Interviewer: The target is the ribonuclease P protein component from Chitinophagaceae.

Target sequence: MDTTKRYCFKKNEKIKSRKAIEHLFKSGNQFSNFPFKILWSLNETTPSCLQTGFAVSSKHFKKAVERNRIKRLMREAYRLQKNELKNQLIKNNKQLSVFFIYIGNELPKYNFIFEKTGNVLKRLLKILNDQQLNENN

Starting minibinder: EEEEDEEEYEEEEKFFIMLIRYFRKKIKSASKKKRKEYIEYIYTLYDMLDDVRESIKKAKKKQ

This is the structural model for those sequences.
């Protein structure tokens, strides 16, 4: 039996399916946790997985180089904090697709992004756990 | 290998253009609240489209 550690680097953790992206934008659940708008969808599937995408609204950042800089910060903050949510999805046999959309109007400091990404991940974990309690009832 | 990547990125480009058109159409008959939501999605989709177009440009340079 292989360790679960190697699943953290698999390419299937990035949203690449056009149908998954289309579903999130047309029909996904959403909440705001400044500076992020979060689109998400939870499904039962095998294997369980966490698939994540990142975007920056072009409303306030017209230069792609600036948006790419913000996305790199978001990916790093997510990478360092994702494991608790991923492990819970495996335990519950769930697939979660998530899209982080940066809607802030200023170039963020990394510490700010790290904190706010953590808050989003904790909120998603609470949503997952609350859904599990309702299904058990 | 590189040719397969370029074709995949070009299909992604067509997909994002189509999705932007979809939301532009939805704006025409949308409530005020939904119009704001769809406009935000269009701004986001343009960011994603820019990423794909940059990938196409890089794939062509490797040839």
């Amino acid at each position: 039996m292989d360790t679960t550690k190697r699943y953290c680097f698999k390419k299937n953790e990035k949203i690449k399916s056009r149908k998954a992206i289309e579903h999130l934008f047309k029909s996904g659940n959403q909440f705001s946790n400044f500076p992020f708008k979060i689109l998400w969808s939870l499904n039962e599937t095998t294997p369980s997985c966490l698939q994540t995408g990142f975007a920056v609204s072009s409303k306030h950042f017209k230069k792609a180089v600036e948006r790419n800089r913000i996305k790199r910060l978001m990916r790093e903050a997510y990478r360092l904090q994702k494991n608790e949510l991923k492990n819970q999805l495996i335990k519950n046999n769930k697939q979660l697709s998530v899209f982080f959309i940066y809607i802030g109007n200023e170039l963020p400091k990394y510490n700010f992004i790290f904190e706010k990404t953590g808050n989003v991940l904790k909120r998603l974990l609470k949503i997952l756990n609350d859904q599990q309690l309702n299904e058990n009832n | 290998e590189e040719e397969e990547d370029e074709e995949e990125y070009e299909e992604e480009e067509k997909f994002f253009i189509m999705l932007i058109r979809y939301f532009r159409k939805k704006i025409k008959s949308a409530s005020k609240k939904k119009r704001k939501e769809y406009i935000e999605y269009i701004y986001t989709l343009y960011d994603m489209l820019d990423d794909v177009r940059e990938s196409i440009k890089k794939a062509k340079k490797k040839q």

Designer: All structures and binding changes here are computed predictions, not observations.

Interviewer: In the binder, F15 lies against target R18, I21 and E22, E40 pairs with target K37, and L45 touches target F25. Is F15I/E40R/L45V a good or bad idea for binding?

Designer: A bad idea: predicted binding falls far below that of the starting design, our reference. V45 still touches target F25, but I15 reaches only R18, and R40 puts a positive charge beside K37. Lost packing and repulsion may both contribute.

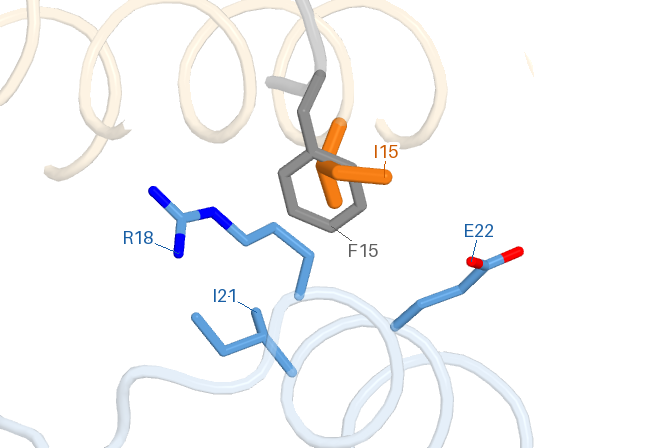
F15I beside target R18, I21 and E22, with the old side chain gray, the new one orange and target residues blue. Each close-up shows one of several predicted models, with close polar atoms joined by dashes; some don't hold up in repeat predictions, and the text doesn't count them.

Interviewer: Would Y43T/D47M/M48L hurt the binder's grip?

Designer: Binder Y43 hydrogen-bonds to target S58, D47 bonds to the target's V56 backbone and pairs with R67 and K71, and M48 nestles among target I21, F25, A55 and F99. Yes, replacing them greatly weakens predicted binding. No reliable pose emerges, so the blame cannot be divided.

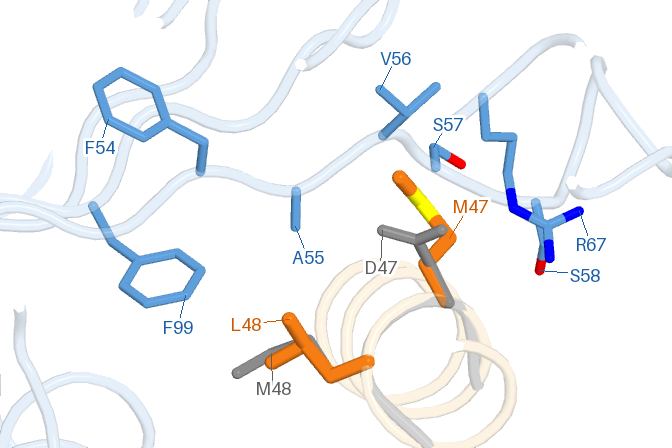
D47M/M48L overlaid on the reference pose, near target A55, V56, R67 and F99.

Interviewer: Binder E37 hydrogen-bonds to target Q30, and D50 forms a salt bridge with target R67. Does E37D/D50E retain, exceed or fall short of the reference's binding?

Designer: It retains it in the model, and the reference stays. Both interactions survive, and binder D37 takes over from E40 in pairing with target K37. These acids apparently tolerate a change in length.

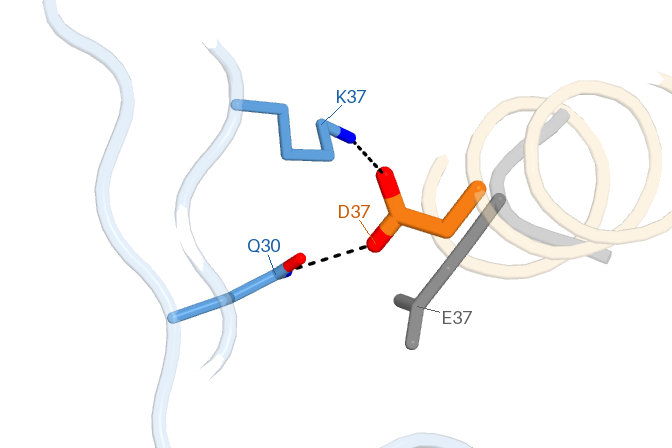
E37D with target Q30 and K37.

Interviewer: Binder E11 only grazes target R18, while D47 engages target V56, R67 and K71. Is E11H/D47P expected to enhance or reduce affinity?

Designer: It is expected to reduce it sharply. H11 remains marginal. P47 touches target S58 and R67 without the hydrogen bond or salt bridges, and binder M48 loses target I21 and F25. Losing the acid probably matters, and proline may also distort the second helix.

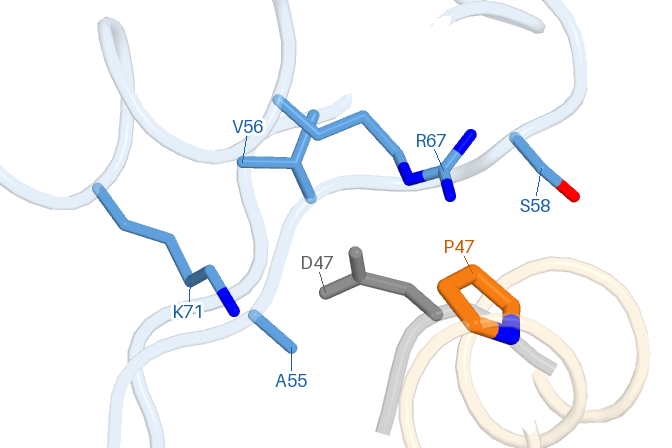
D47P among target V56, S58, R67 and K71.

Interviewer: How does binding shift, if at all, with E40N/D47A, which removes the binder acids paired with target K37, R67 and K71?

Designer: Predicted binding shifts far downward. N40 makes no lasting contact, A47 merely rests against target S58 and R67, and packing on target I21 and F25 thins. Binder D51 picks up target R67, but that seems a poor substitute for D47's network.

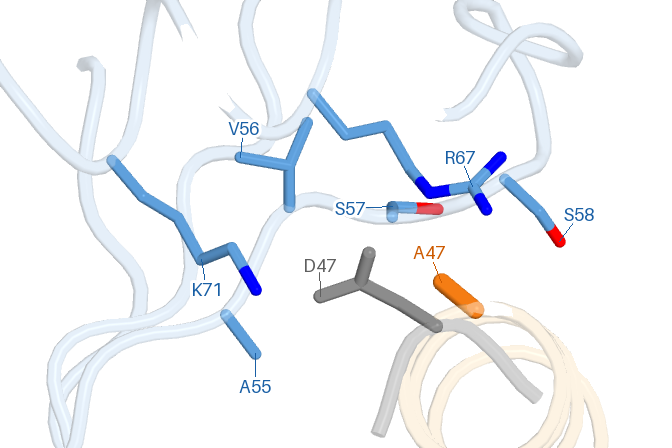
D47A with target V56, S58, R67 and K71.

Interviewer: Binder E37 bonds to target Q30, and L45 leans on target F25. Is E37P/L45E a good idea?

Designer: No, predicted binding drops steeply, and the binder has no dependable placement. Proline could disturb the helix, and burying glutamate against an aromatic ring is usually costly, but either explanation is an inference.

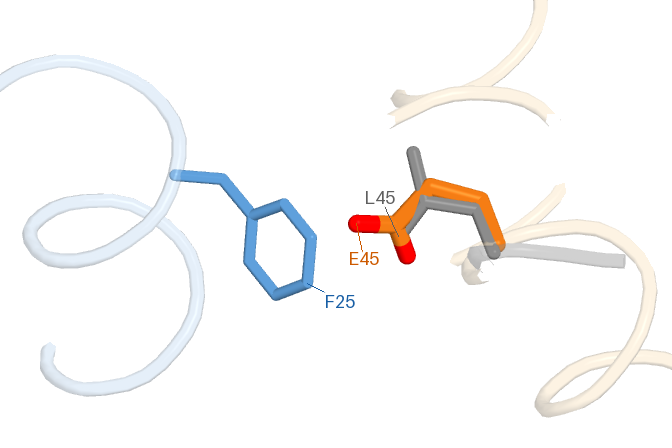
L45E superimposed on the reference pose beside target F25.

Interviewer: On the binder's first helix, Y22 touches target K26, and F23 touches target F25 and K26. Would Y22H/F23E weaken the grip?

Designer: Yes, the modelled grip is far weaker. The pose is too uncertain to read contacts from, though a charge replacing the ring beside target F25 is a plausible cause.

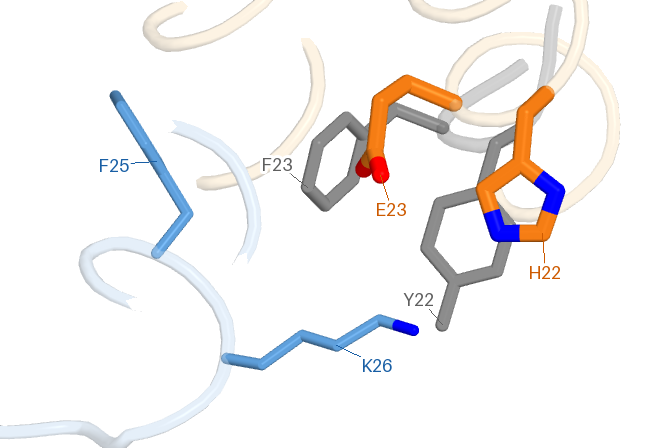
Y22H/F23E near target F25 and K26.

Interviewer: Binder E40 pairs with target K37, and Y41 covers target F25 and L39. Does E40D/Y41N match, beat or trail the reference?

Designer: It matches it in predicted binding and is not kept. The shorter D40 hardly reaches target K37, and N41 keeps F25 but loses L39. Neither that salt bridge nor the tyrosine ring appears essential.

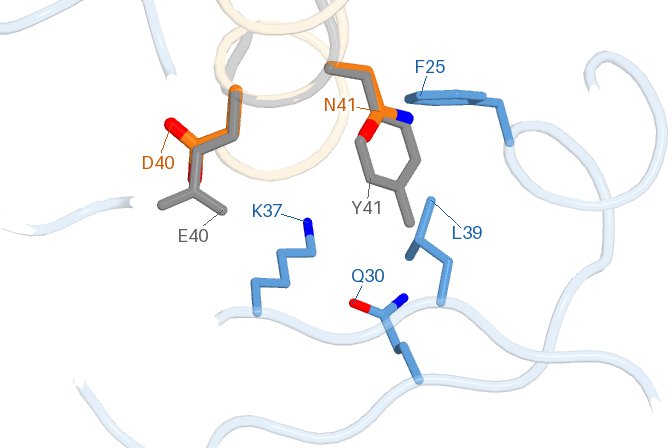
E40D/Y41N with target F25, Q30, K37 and L39.

Interviewer: Binder E3 has no stable contact, E12 brushes target R18, and E40 pairs with target K37. Should E3D/E12M/E40I enhance or reduce affinity?

Designer: It is expected to enhance it, and this mutant becomes the reference. D3 stays uninvolved, M12 lies against target R18, and I40 against K37. Binder E11 also gains a salt bridge to R18. Arginine and lysine have long hydrocarbon stems that may favor nonpolar neighbors, though no single mutation can claim the gain.

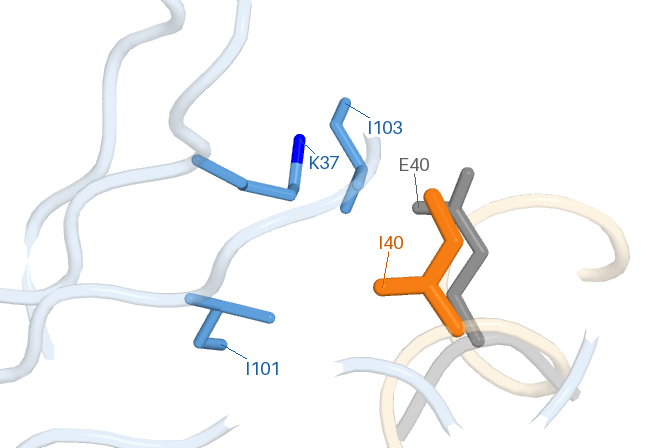
E40I near target K37, I101 and I103.

Interviewer: Binder Y22 touches target K26, F23 lies on target F25 and K26, and D47 bonds to the target's V56 backbone and pairs with R67 and K71. How does binding shift, if at all, with Y22F/F23I/D47L?

Designer: Predicted binding shifts far downward, and the model settles on no clear pose. Leucine can supply neither the aspartate's hydrogen bond nor its salt bridges, which is a likely cause, though the changes at 22 and 23 may add to the loss.

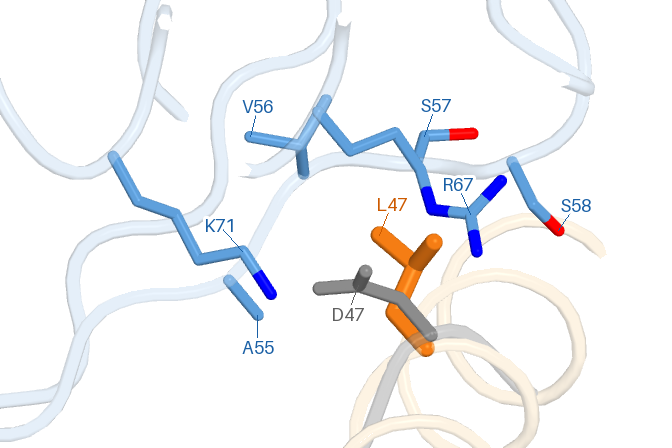
D47L placed on the reference pose, among target V56, S58, R67 and K71.

Interviewer: Binder L19 skims target I21 and K26, I40 meets target K37, and Y43 lies along target S57, S58 and K59, bonding to S58. Is L19W/I40W/Y43K a good or bad idea for binding?

Designer: A bad one: predicted binding plunges, with no trustworthy pose. The tryptophans may crowd the interface, and the lysine may be repelled by target K59.

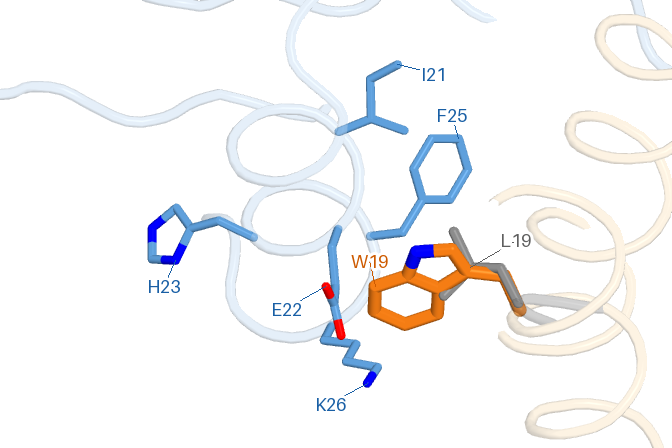
L19W laid onto the reference pose, near target I21, E22, F25 and K26.

Interviewer: Binder F15 spans target R18, I21 and E22, and Y43 follows the target's S57 to K59 loop. Would F15R/Y43Q hurt the grip?

Designer: Yes, it weakens predicted binding. Q43 still hydrogen-bonds to the loop, but R15 touches only target R18, bringing like charges together. Binder M12, F23 and M48 also lose contacts. Repulsion may unsettle the first helix, although losing the tyrosine could matter too.

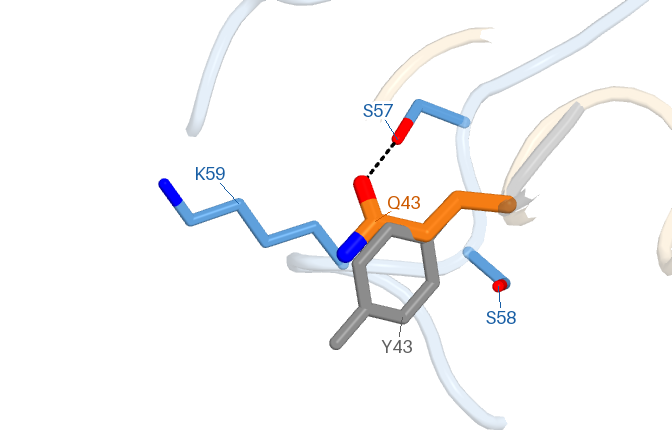
Y43Q beside target S57, S58 and K59.

Interviewer: Binder E37 bonds to target Q30, and T44 sits against target F25 and I101. Does E37L/T44A retain, exceed or fall short of the reference's binding?

Designer: It is predicted to exceed it, and both mutations are carried into the reference. L37 lies against target Q30 and K37, A44 keeps I101, and binder I40 now reaches I101 too. Hydrogen bonds to Q30 disappear, as does binder M48's contact with target I21. Perhaps a nonpolar face with a smaller residue at 44 seats the helix better, but the two effects are not separated.

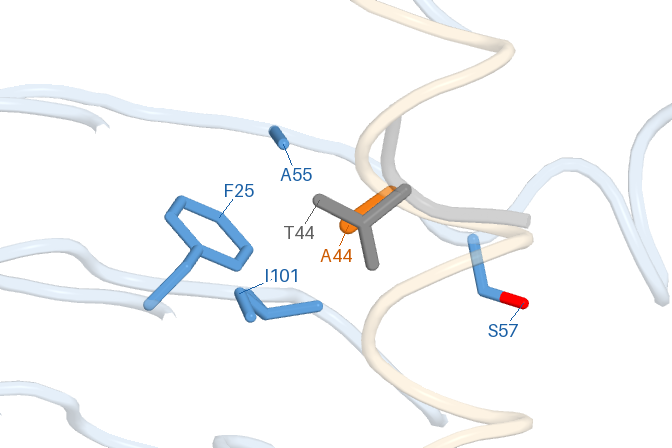
T44A among target F25, A55, S57 and I101.

Interviewer: Neither E4 nor K62 of the binder holds a steady target contact. Is E4L/K62A expected to raise or lower affinity?

Designer: It is expected to do neither, leaving the reference unchanged. The new residues do not engage the target either, presumably because both sit near the binder's ends.

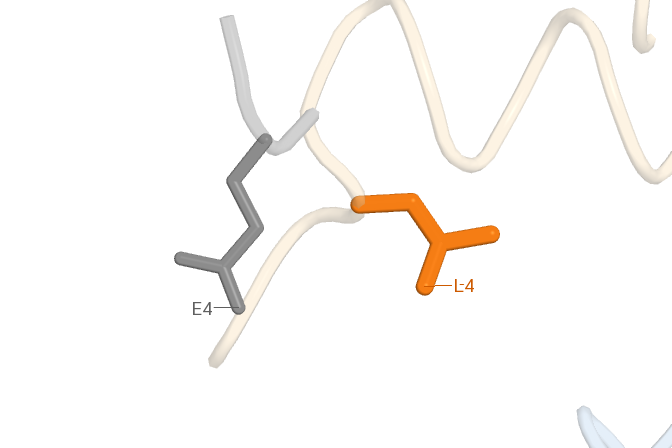
E4L, with the earlier binder laid onto the mutant's pose and no target residue near enough to draw.

Interviewer: Binder Y22 rests on target K26, and Y46 just brushes target S58. Which way, if any, does Y22E/Y46L move binding?

Designer: Predicted binding stays about level, so the reference stands. L46 stays peripheral. The new glutamate forms a salt bridge with target K26 but also approaches the target's own E22, so attraction and repulsion may cancel.

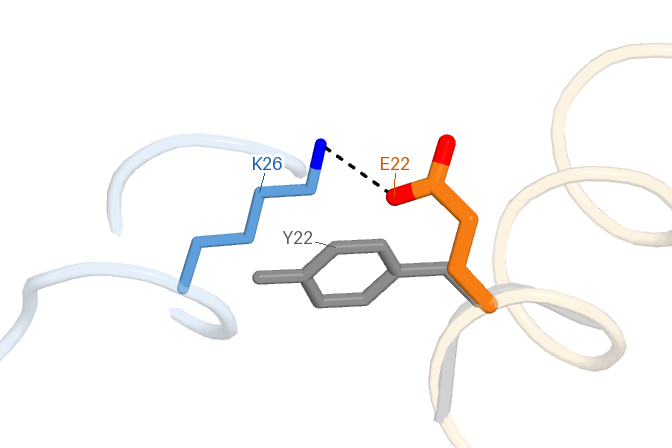
Y22E beside target K26.

Interviewer: Binder K25 and K61 have no lasting partners on the target. K25R/K61A: good idea or bad?

Designer: Neither, really. Predicted binding holds steady, and the mutant is set aside. R25 and A61 also stay out of the interface, which probably explains it.

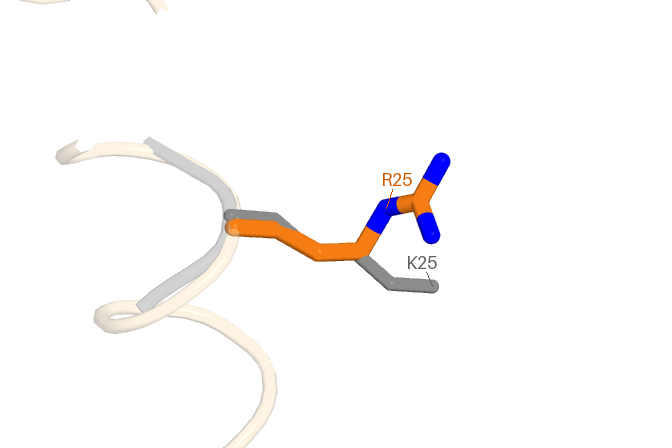
K25R, with no target residue close enough to show.

Interviewer: Binder E4 is unengaged, F15 covers target R18, I21 and E22, and Y22 touches target K26. Would E4L/F15L/Y22E loosen the grip?

Designer: No, modelled binding holds, and the reference stays. L15 keeps the phenylalanine's partners, binder E22 pairs with target K26, and L4 now touches target K16. Binder M12 and L19 gain contacts while F23 loses target K26. Leucine seems an adequate stand-in at 15.

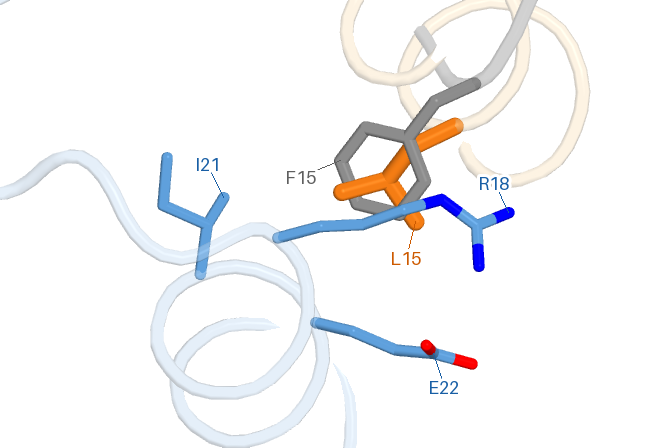
F15L with target R18, I21 and E22.

Interviewer: Binder E11 pairs with target R18, F15 meets target R18, I21 and E22, and V52 has no regular partner. Does E11M/F15L/V52T keep, exceed or fall short of the reference's binding?

Designer: It keeps it in the prediction, again without replacing the reference. M11 trades the salt bridge for packing against target R18, L15 preserves the same neighbors, and T52 remains uninvolved. That salt bridge looks replaceable.

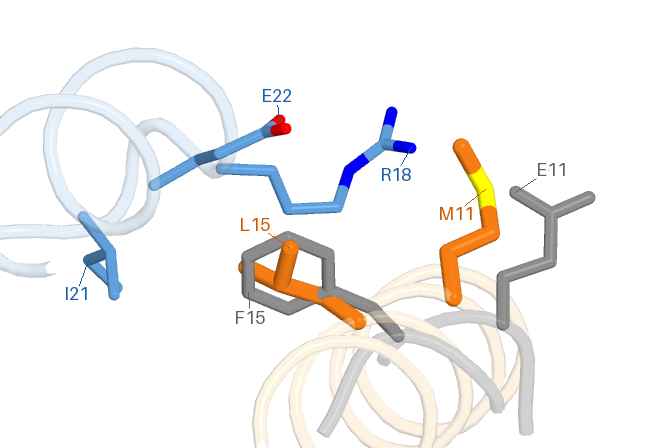
E11M/F15L near target R18, I21 and E22.

Interviewer: E11W/F15I/L19I again changes binder E11 and F15 around target R18, plus L19, which touches target K26. Is it expected to enhance or reduce affinity?

Designer: It is expected to reduce it. W11 and I15 touch only target R18, I19 moves to target I21 and E22, and binder M12 and F23 lose contacts. Isoleucine branches near the backbone and may lack leucine's reach at 15, though the other mutations could share the blame.

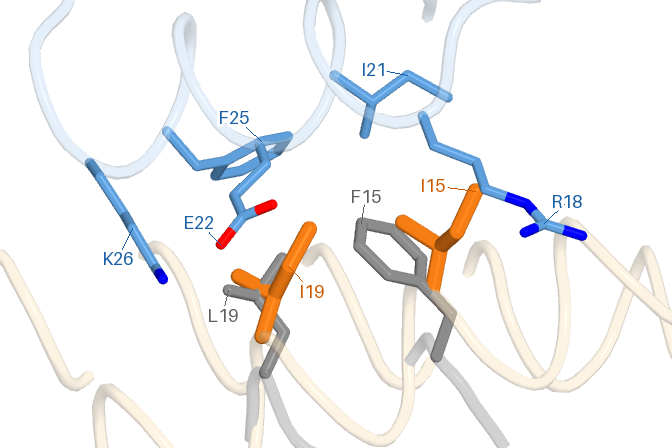
F15I/L19I with target R18, I21, E22, F25 and K26.

Interviewer: Which design comes out best overall?

Designer: The one carrying E3D/E12M/E37L/E40I/T44A, which has a confidently modelled interface and is predicted to bind better than the start.

Final sequence: EEDEDEEEYEEMEKFFIMLIRYFRKKIKSASKKKRKLYIIYIYALYDMLDDVRESIKKAKKKQ

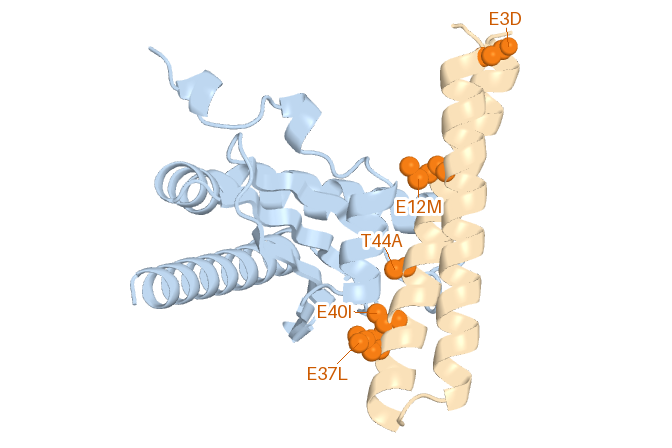
The final complex, with the target pale blue, the binder pale orange and side chains that differ from the start as orange spheres.

Interviewer: What does this target want from a binder?

Designer: The predictions favor aspartate at binder position 47, bonding to the target's V56 backbone and pairing with R67 and K71, supported by acids at 50 and 51. Every mutant that replaces D47 fares far worse, though always alongside other mutations. They also favor hydrophobic binder residues at 23, 45 and 48 around target F25, tyrosine at 43 along the target's S58 loop, and phenylalanine or leucine at 15. The gains come with nonpolar residues at binder 12, 37 and 40, against target R18 and K37, and a small alanine at 44.

The predictions argue against positive charges beside target R18 or K37, acids facing target F25, isoleucine at binder 15, and probably prolines or tryptophans in the contact helices. Binder positions 22 and 41 and the chain ends appear more forgiving.